# Shaping a minibinder against a Bradyrhizobium ATPase domain

The target is a Bradyrhizobium protein containing a histidine kinase/HSP90-like ATPase domain, and the sequence used may be just one domain of it. Its binding site is mostly helical, with a few loops, and mixes hydrophobic, polar and charged side chains.

Target sequence: MCLSVDEQIEADAFVSYWNGVSEQTLEAALARPVHQCVEADLFDGCGGGPDIGRLSADRLSLVVTTRSAYRHSVVKTFVDALRTRLPLTEDLRIRIYSAAQEALMNAVLHGNLRIDGGLRGSLDGLIAAQSIIESKLDSPEIGGAAIRIDAAWTASEVEVTIRDSGDGYDYSGVRPAAEDGASGRGLEILQVFSDRVTVLNGGTTVRLEFQR

Starting minibinder, 67 residues: PSLLERFFDIKENEEGTKAVFIGKDGRPTIYVDLTKEPNKDQYLKHKQAALARGDQEMLIVLHLIFF

A model of the two together, with the target as the first chain:
């Protein structure tokens, strides 16, 4: 019996695939010793596979569809999984969860779904935004677009990075009041919980840093 | 119905300048001035409560109301 090639393929036992069904199945897919979890639906898309980052014991990665990031508590589940690998005080856990959840909502709603702040200029527009969101989530191209969440840590720091597939979200603090009341304030909200926030790749990536 | 309509009875004043989201099932009532920047402190207060419960749907709803 030859196991050489099969053993090398199974050396990627640190990569799991999530069926996209529930937080419970995601919790199982993120269980140790997994370093990276990828939602299975991302391989059925036509835009190529997700970027597989570096695998190591001091990192944890999750790549999901925009649809699943909206519909499931993926940040909560991710931070719970992180806590099994890295001692987190309750304060640090809350800060990471709070910041990463906000960054994920930005990546979903303003990054990949491109929900226009002009819809929020009236009550009718605000109510209609939910219908627009659900329509876009049902689109295979838009709702199937990837979002990745990466954590990396050292003895002194935790870093969480959230990357969307959009054209870039403008984190500057300046916008017309009637068009997008929230997006000009996205950086300020992240900074409430994070020790440092860095916007990268033209706004498609945000890096959140926390002192341990 | 939408998450917003499931969670709130929604009213606006006659001028169309303010809206109130009257919480159903023990949820808070949220007042918004549609003509002004969202109140960051009000948002964070409600967000913290939703985070403590792990309430993903409320987190979505709060983001939509304020942003």
């Amino acid at each position: 019996m030859c196991l050489s090639v099969d053993e090398q393929i199974e050396a990627d036992a640190f990569v799991s695939y999530w069926n996209g069904v529930s937080e419970q199945t995601l919790e199982a897919a993120l269980a140790r010793p997994v370093h990276q979890c990828v939602e299975a639906d991302l391989f059925d898309g036509c835009g190529g596979g997700p970027d597989i980052g570096r695998l190591s014991a001091d990192r944890l990665s999750l790549v999901v569809t925009t649809r699943s990031a909206y519909r499931h508590s993926v940040v909560k589940t991710f931070v719970d999984a992180l806590r099994t690998r890295l001692p987190l005080t309750e304060d640090l856990r809350i800060r990471i969860y709070s910041a990463a959840q906000e960054a994920l909502m930005n990546a979903v709603l303003h990054g990949n779904l491109r929900i226009d702040g002009g819809l929020r200029g009236s009550l009718d527009g605000l109510i209609a935004a939910q219908s627009i969101i659900e329509s876009k989530l049902d689109s295979p191209e838009i709702g199937g677009a990837a979002i990745r969440i990466d954590a990396a840590w050292t003895a002194s720091e935790v870093e969480v990075t959230i990357r969307d597939s959009g054209d870039g979200y403008d984190y500057s603090g300046v916008r017309p009041a009637a068009e997008d009341g929230a997006s000009g304030r996205g950086l300020e909200i992240l900074q409430v919980f994070s020790d440092r926030v860095t916007v990268l790749n033209g706004g498609t990536t945000v890096r959140l840093e926390f002192q341990r | 119905p939408s998450l917003l309509e499931r969670f709130f009875d929604i009213k606006e004043n006659e001028e169309g300048t303010k809206a109130v989201f009257i919480g159903k099932d023990g949820r808070p009532t949220i007042y918004v001035d549609l003509t002004k920047e969202p109140n960051k402190d009000q948002y964070l207060k409600h967000k913290q409560a939703a985070l403590a419960r792990g309430d993903q749907e409320m987190l979505i709803v709060l983001h939509l109301i304020f942003f």

All structures and outcomes here are computed rather than measured, so real binding may differ.

Each candidate makes one or two replacements in the parent sequence, the best binder so far, and only improvements are carried forward. Residues numbered up to 67 are the binder's; every target residue mentioned has a higher number.

## The binder's first helix, first strand and loops

Carrying leucine 3 to histidine and glycine 54 to phenylalanine, the binder is probably weaker than the parent sequence. His3 trades packing against target Gln130 for a backbone hydrogen bond, while Phe54 settles against Lys76 and Tyr97. The loop may need glycine's flexibility, but either replacement could be responsible.

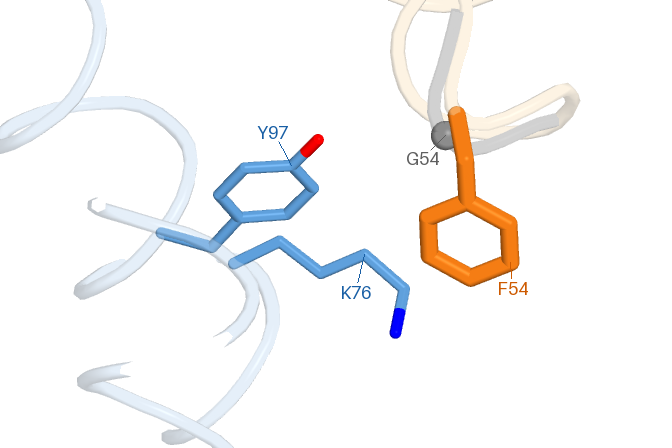
Glycine 54 to phenylalanine near Lys76 and Tyr97, with the old residue gray, the new orange and the target's residues blue. The close-ups each come from a single predicted structure, whose polar contacts are dashed; only those that persist from model to model count as bonds in the text.

The isoleucine 10 to tryptophan change leaves predicted affinity about the same. The larger ring keeps target Leu123 and reaches Ile127, so extra hydrophobic contact does not always pay.

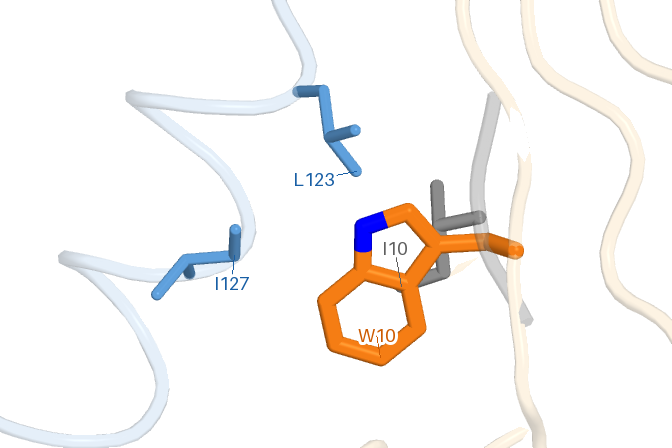
Isoleucine 10 to tryptophan, beside target Leu123 and Ile127.

## The third helix and the target's Arg120 region

The candidate carrying isoleucine 60 to asparagine is predicted to outperform the parent sequence, and takes its place. Isoleucine rests against target Tyr70 and Met105; asparagine stays against Tyr70 and hydrogen-bonds to its backbone, while binder Gln56 loses its bonds to Tyr70 and Gln101. A less bulky, less greasy residue may suit this exposed backbone.

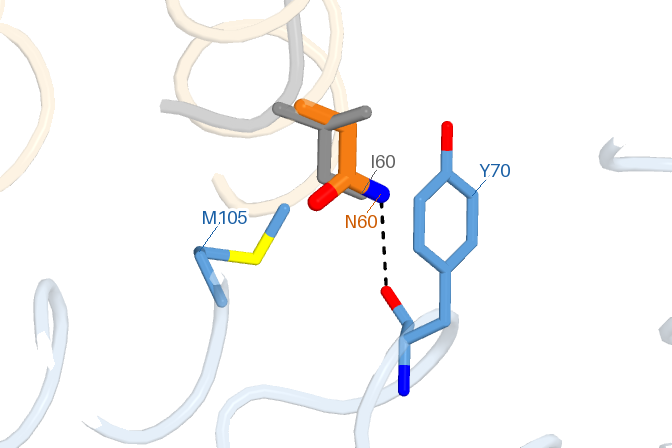
Isoleucine 60 to asparagine, beside target Tyr70 and Met105.

Judged against the parent sequence, isoleucine 65 to glutamate diminishes predicted binding. Glutamate keeps the backbone hydrogen bond to target Arg120 and adds a salt bridge, but binder Leu64 loses Leu126. The bridge may not repay the cost of stripping water from a charge.

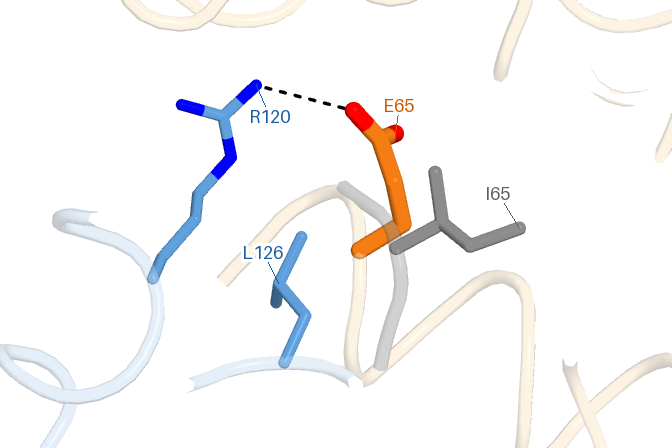
Isoleucine 65 to glutamate, with target Arg120 and Leu126.

Versus the parent sequence, leucine 34 to valine is expected to bind worse. Both residues lie along target Gly121, Ser122 and Leu123, but the shorter valine misses Leu126, suggesting that reach matters here.

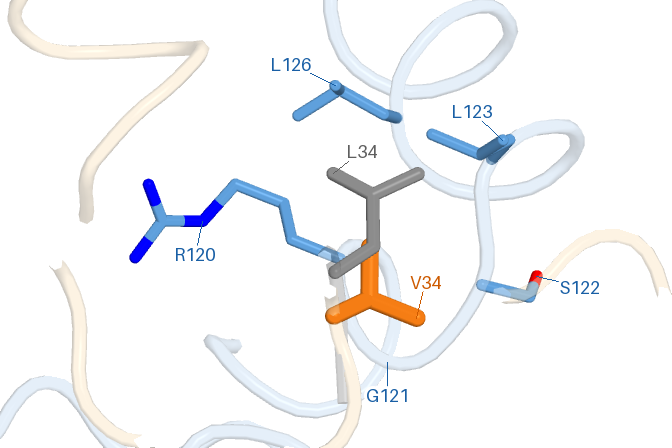
Leucine 34 to valine, facing target Gly121, Ser122, Leu123 and Leu126.

The glutamine 56 to leucine variant presumably binds on par with the parent sequence. It keeps target His72 and exchanges Ser73 for Arg71, apparently an even trade.

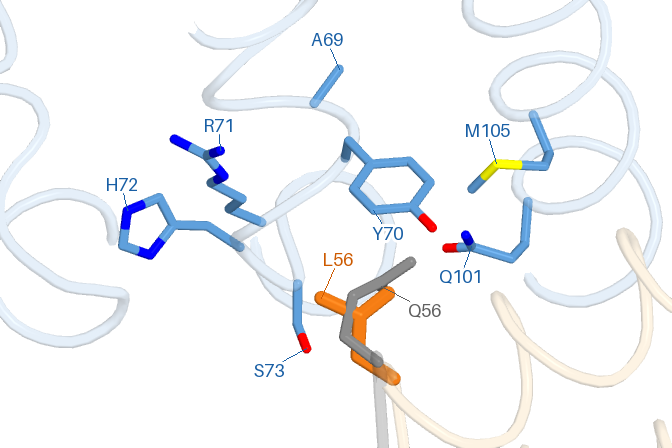
Glutamine 56 to leucine, near target Arg71, His72 and Ser73.

With glutamine 56 to tyrosine and phenylalanine 67 to tyrosine, the binder is probably far weaker than its parent. Tyr56 leaves target His72 and Ser73 for Lys76 and Tyr97. Tyr67 leaves Arg185 for Leu109, His110, Ile115 and Gly117, and binder Asn60 stops packing against Tyr70. Accommodating the rings may shift the third helix, though their effects cannot be separated.

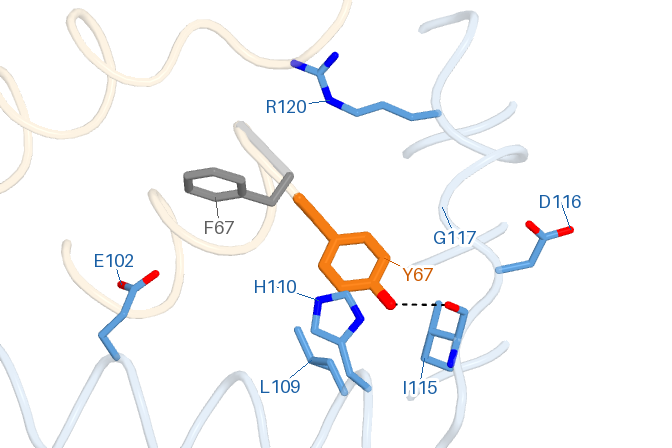
Phenylalanine 67 to tyrosine, among target Leu109, His110, Ile115 and Gly117.

Together, lysine 36 to arginine and leucine 64 to serine hardly alter computed affinity. Position 36 gives up a backbone hydrogen bond to target Arg120 and a salt bridge with Glu179. Ser64 replaces packing against Leu126 and Gln130 with a hydrogen bond to Gln130. The contacts do not explain why these losses cost so little.

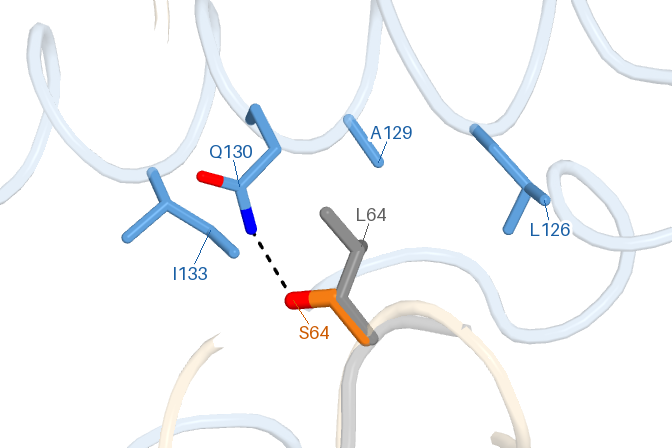
Leucine 64 to serine, near target Leu126, Ala129, Gln130 and Ile133.

## The binder's two ends and middle loop

The candidate carrying leucine 3 to valine matches the parent sequence in modelled binding. Valine sits against target Gln130, which leucine only grazes, with no evident benefit.

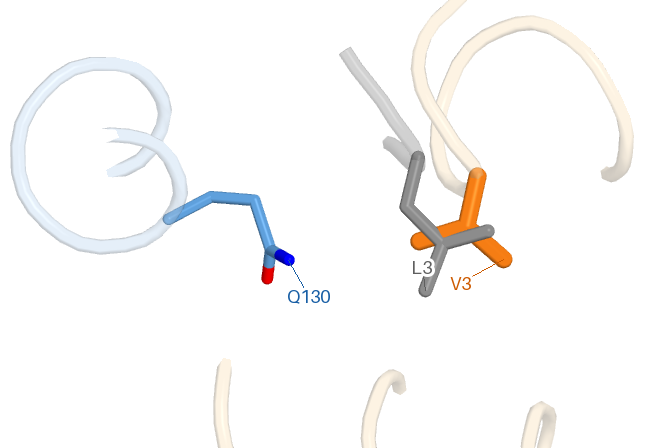
Leucine 3 to valine, beside target Gln130.

Compared with the parent sequence, lysine 40 to isoleucine with phenylalanine 67 to serine confers no clear change in predicted binding. Position 40 loses target Ile189 and its salt bridge with Glu188, and instead meets Arg185. Ser67 gives up Arg185 and only brushes Arg120.

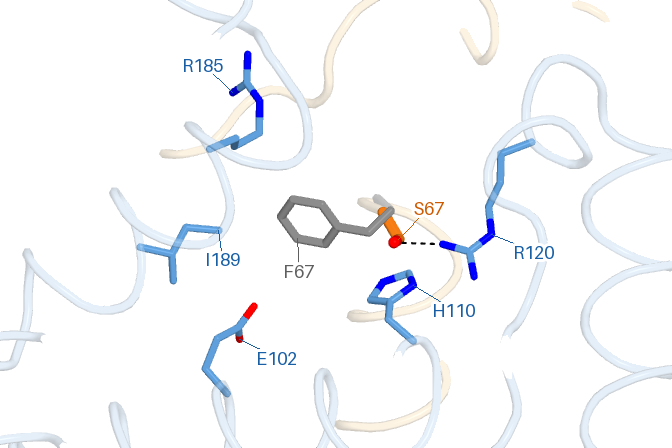
Phenylalanine 67 to serine, with target Glu102, Arg120 and Arg185.

Versus the parent sequence, leucine 34 to phenylalanine with phenylalanine 67 to serine is predicted to bind better, and both replacements are kept. Phe34 covers the same target residues as leucine, Gly121 through Leu123 and Leu126, perhaps more fully. Ser67 exchanges Arg185 for a backbone hydrogen bond to Arg120, and binder His63 gains a hydrogen bond to Asn106. Neither replacement is tested alone, so the credit belongs to the pair.

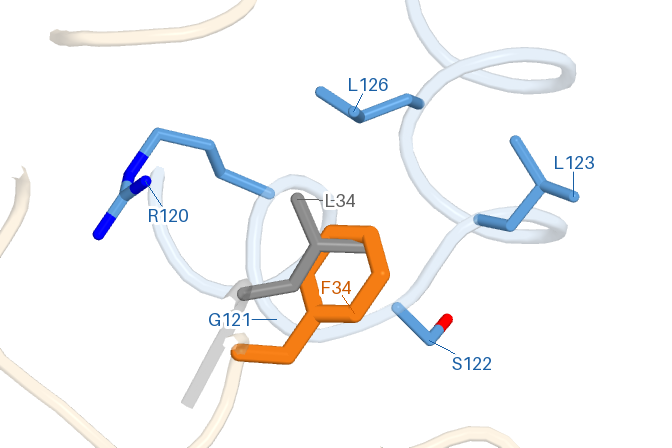
Leucine 34 to phenylalanine, facing target Gly121, Ser122, Leu123 and Leu126.

The leucine 4 to isoleucine variant presumably binds about as well as its parent. Ile4 keeps target Leu126 and releases Ile127, which binder Glu5 picks up.

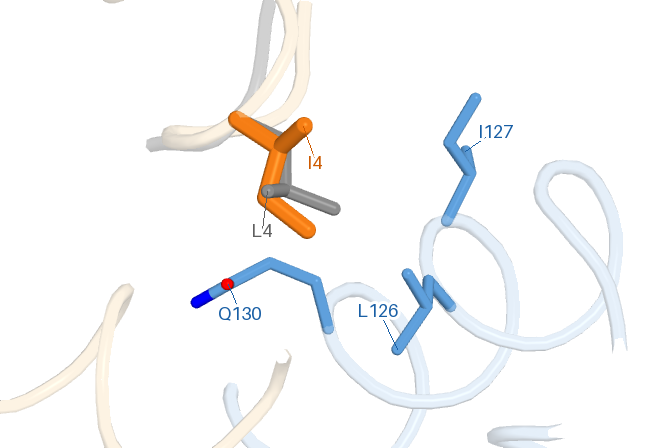
Leucine 4 to isoleucine, near target Leu126, Ile127 and Gln130.

Carrying phenylalanine 7 to leucine, the binder is probably stronger, and it becomes the parent sequence. Neither side chain holds a steady contact with the target. Elsewhere, binder Leu3, His63 and Leu64 gain packing against Gln130, Asn106 and Ile133, respectively. The effect seems indirect, perhaps through the way the binder's own helices settle.

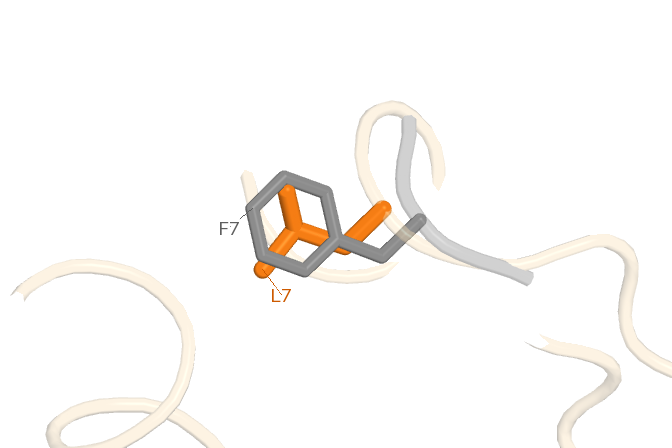
Phenylalanine 7 to leucine, with no target residue near enough to draw.

Changing phenylalanine 34 to leucine and serine 67 to leucine decreases predicted affinity. Leu34 keeps the same packing partners and adds a backbone hydrogen bond to target Arg120. Leu67 reaches Ile189 but forfeits the hydrogen bonds serine now makes to Glu102 and Arg120. This again supports Phe34 and Ser67 as a pair.

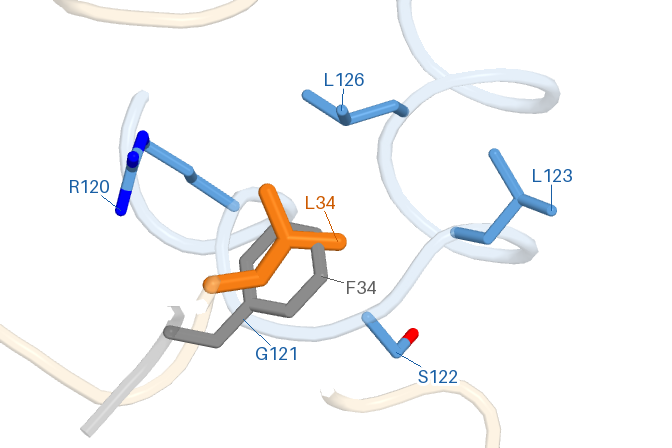
Phenylalanine 34 to leucine, alongside target Arg120 through Leu123 and Leu126.

## The second and third helices

The candidate carrying lysine 40 to glutamine and asparagine 60 to alanine is expected to match the parent sequence. Gln40 loses the salt bridge to target Glu188, and Ala60 loses the bond to Tyr70's backbone. Binder Gln56 may compensate, bonding to Gln101 and the backbones of Ala69 and Tyr70. Asparagine's own hydrogen bond therefore seems dispensable.

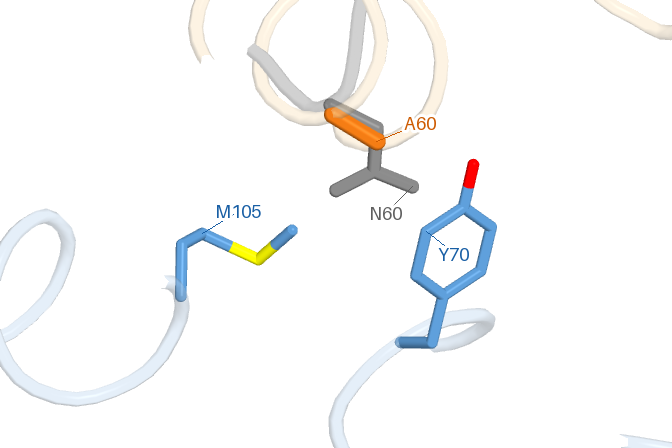
Asparagine 60 to alanine, beside target Tyr70 and Met105.

Judged against the parent sequence, leucine 64 to tyrosine weakens modelled binding. Tyrosine retains target Arg120 and Leu126, reaches Leu109, Ile115 and Ala129, and bonds to Asp116's backbone, but abandons Gln130 and Ile133. Since serine is tolerated here in an earlier pair, excess bulk is a likelier cause than lost packing.

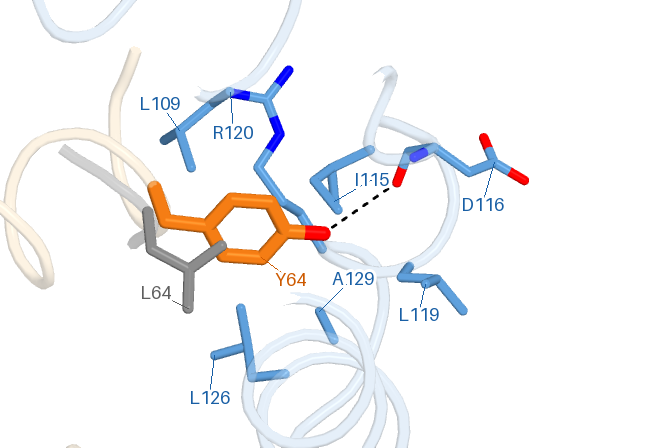
Leucine 64 to tyrosine, among target Leu109, Ile115, Asp116, Arg120 and Leu126.

Versus the parent sequence, leucine 59 to aspartate is predicted to bind about equally well. Packing against target Gln101 becomes a hydrogen bond to it, and glutamine can offer either kind of contact.

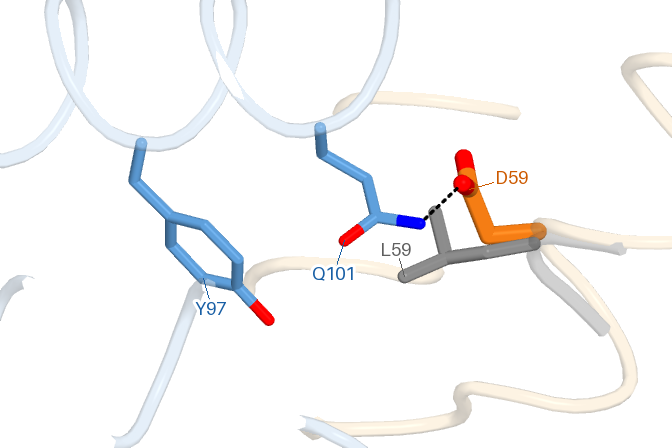
Leucine 59 to aspartate, near target Tyr97 and Gln101.

The variant with glutamate 37 to alanine and lysine 47 to arginine presumably binds on par with its parent. Ala37 nestles against target Ala182, which glutamate scarcely reaches. Arg47 preserves lysine's positive charge, its salt bridge with Glu102 and its hydrogen bond to Ser98's backbone.

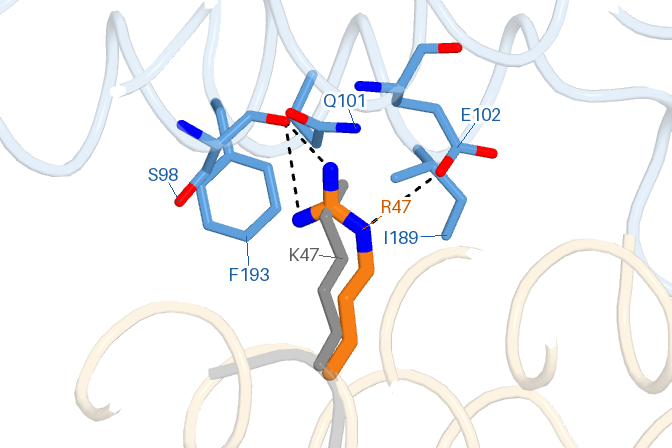
Lysine 47 to arginine, with target Ser98, Gln101 and Glu102.

## The whole interface

The best design carries phenylalanine 7 to leucine, leucine 34 to phenylalanine, isoleucine 60 to asparagine and phenylalanine 67 to serine. It is predicted to bind far better than the start, and its interface is modelled with confidence.

Final sequence: PSLLERLFDIKENEEGTKAVFIGKDGRPTIYVDFTKEPNKDQYLKHKQAALARGDQEMLNVLHLIFS

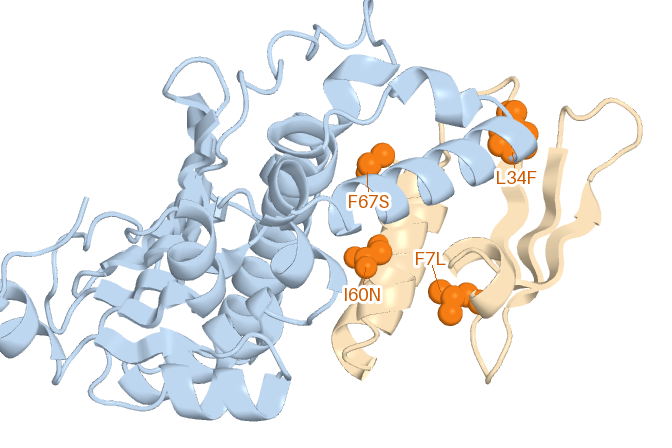
The final complex, with the target pale blue, the binder pale orange and side chains that differ from the start as orange spheres.

The predictions favor hydrophobic cover over target Leu123 and Leu126, supplied by binder Leu4, Ile10, Phe21, Phe34 and Leu64. Around target Glu102 they place polar partners: Tyr43, Ser67 and a positive charge at position 47. Binder Leu44 covers Ile189 and Phe193, Leu51 meets Tyr97, and His63 bonds to Asn106, although these three positions, like 21 and 43, are never varied.

Among the replacements, the predictions prefer a large hydrophobic residue at 34 paired with a small polar one at 67, a compact residue such as asparagine at 60, and leucine at 7, away from direct contact. They disfavor a shorter side chain at 34, a bulky ring at 64, a negative charge at 65, histidine at 3 combined with phenylalanine at 54, and especially tyrosines at both 56 and 67. On this target, an added contact alone is a poor guide to predicted affinity.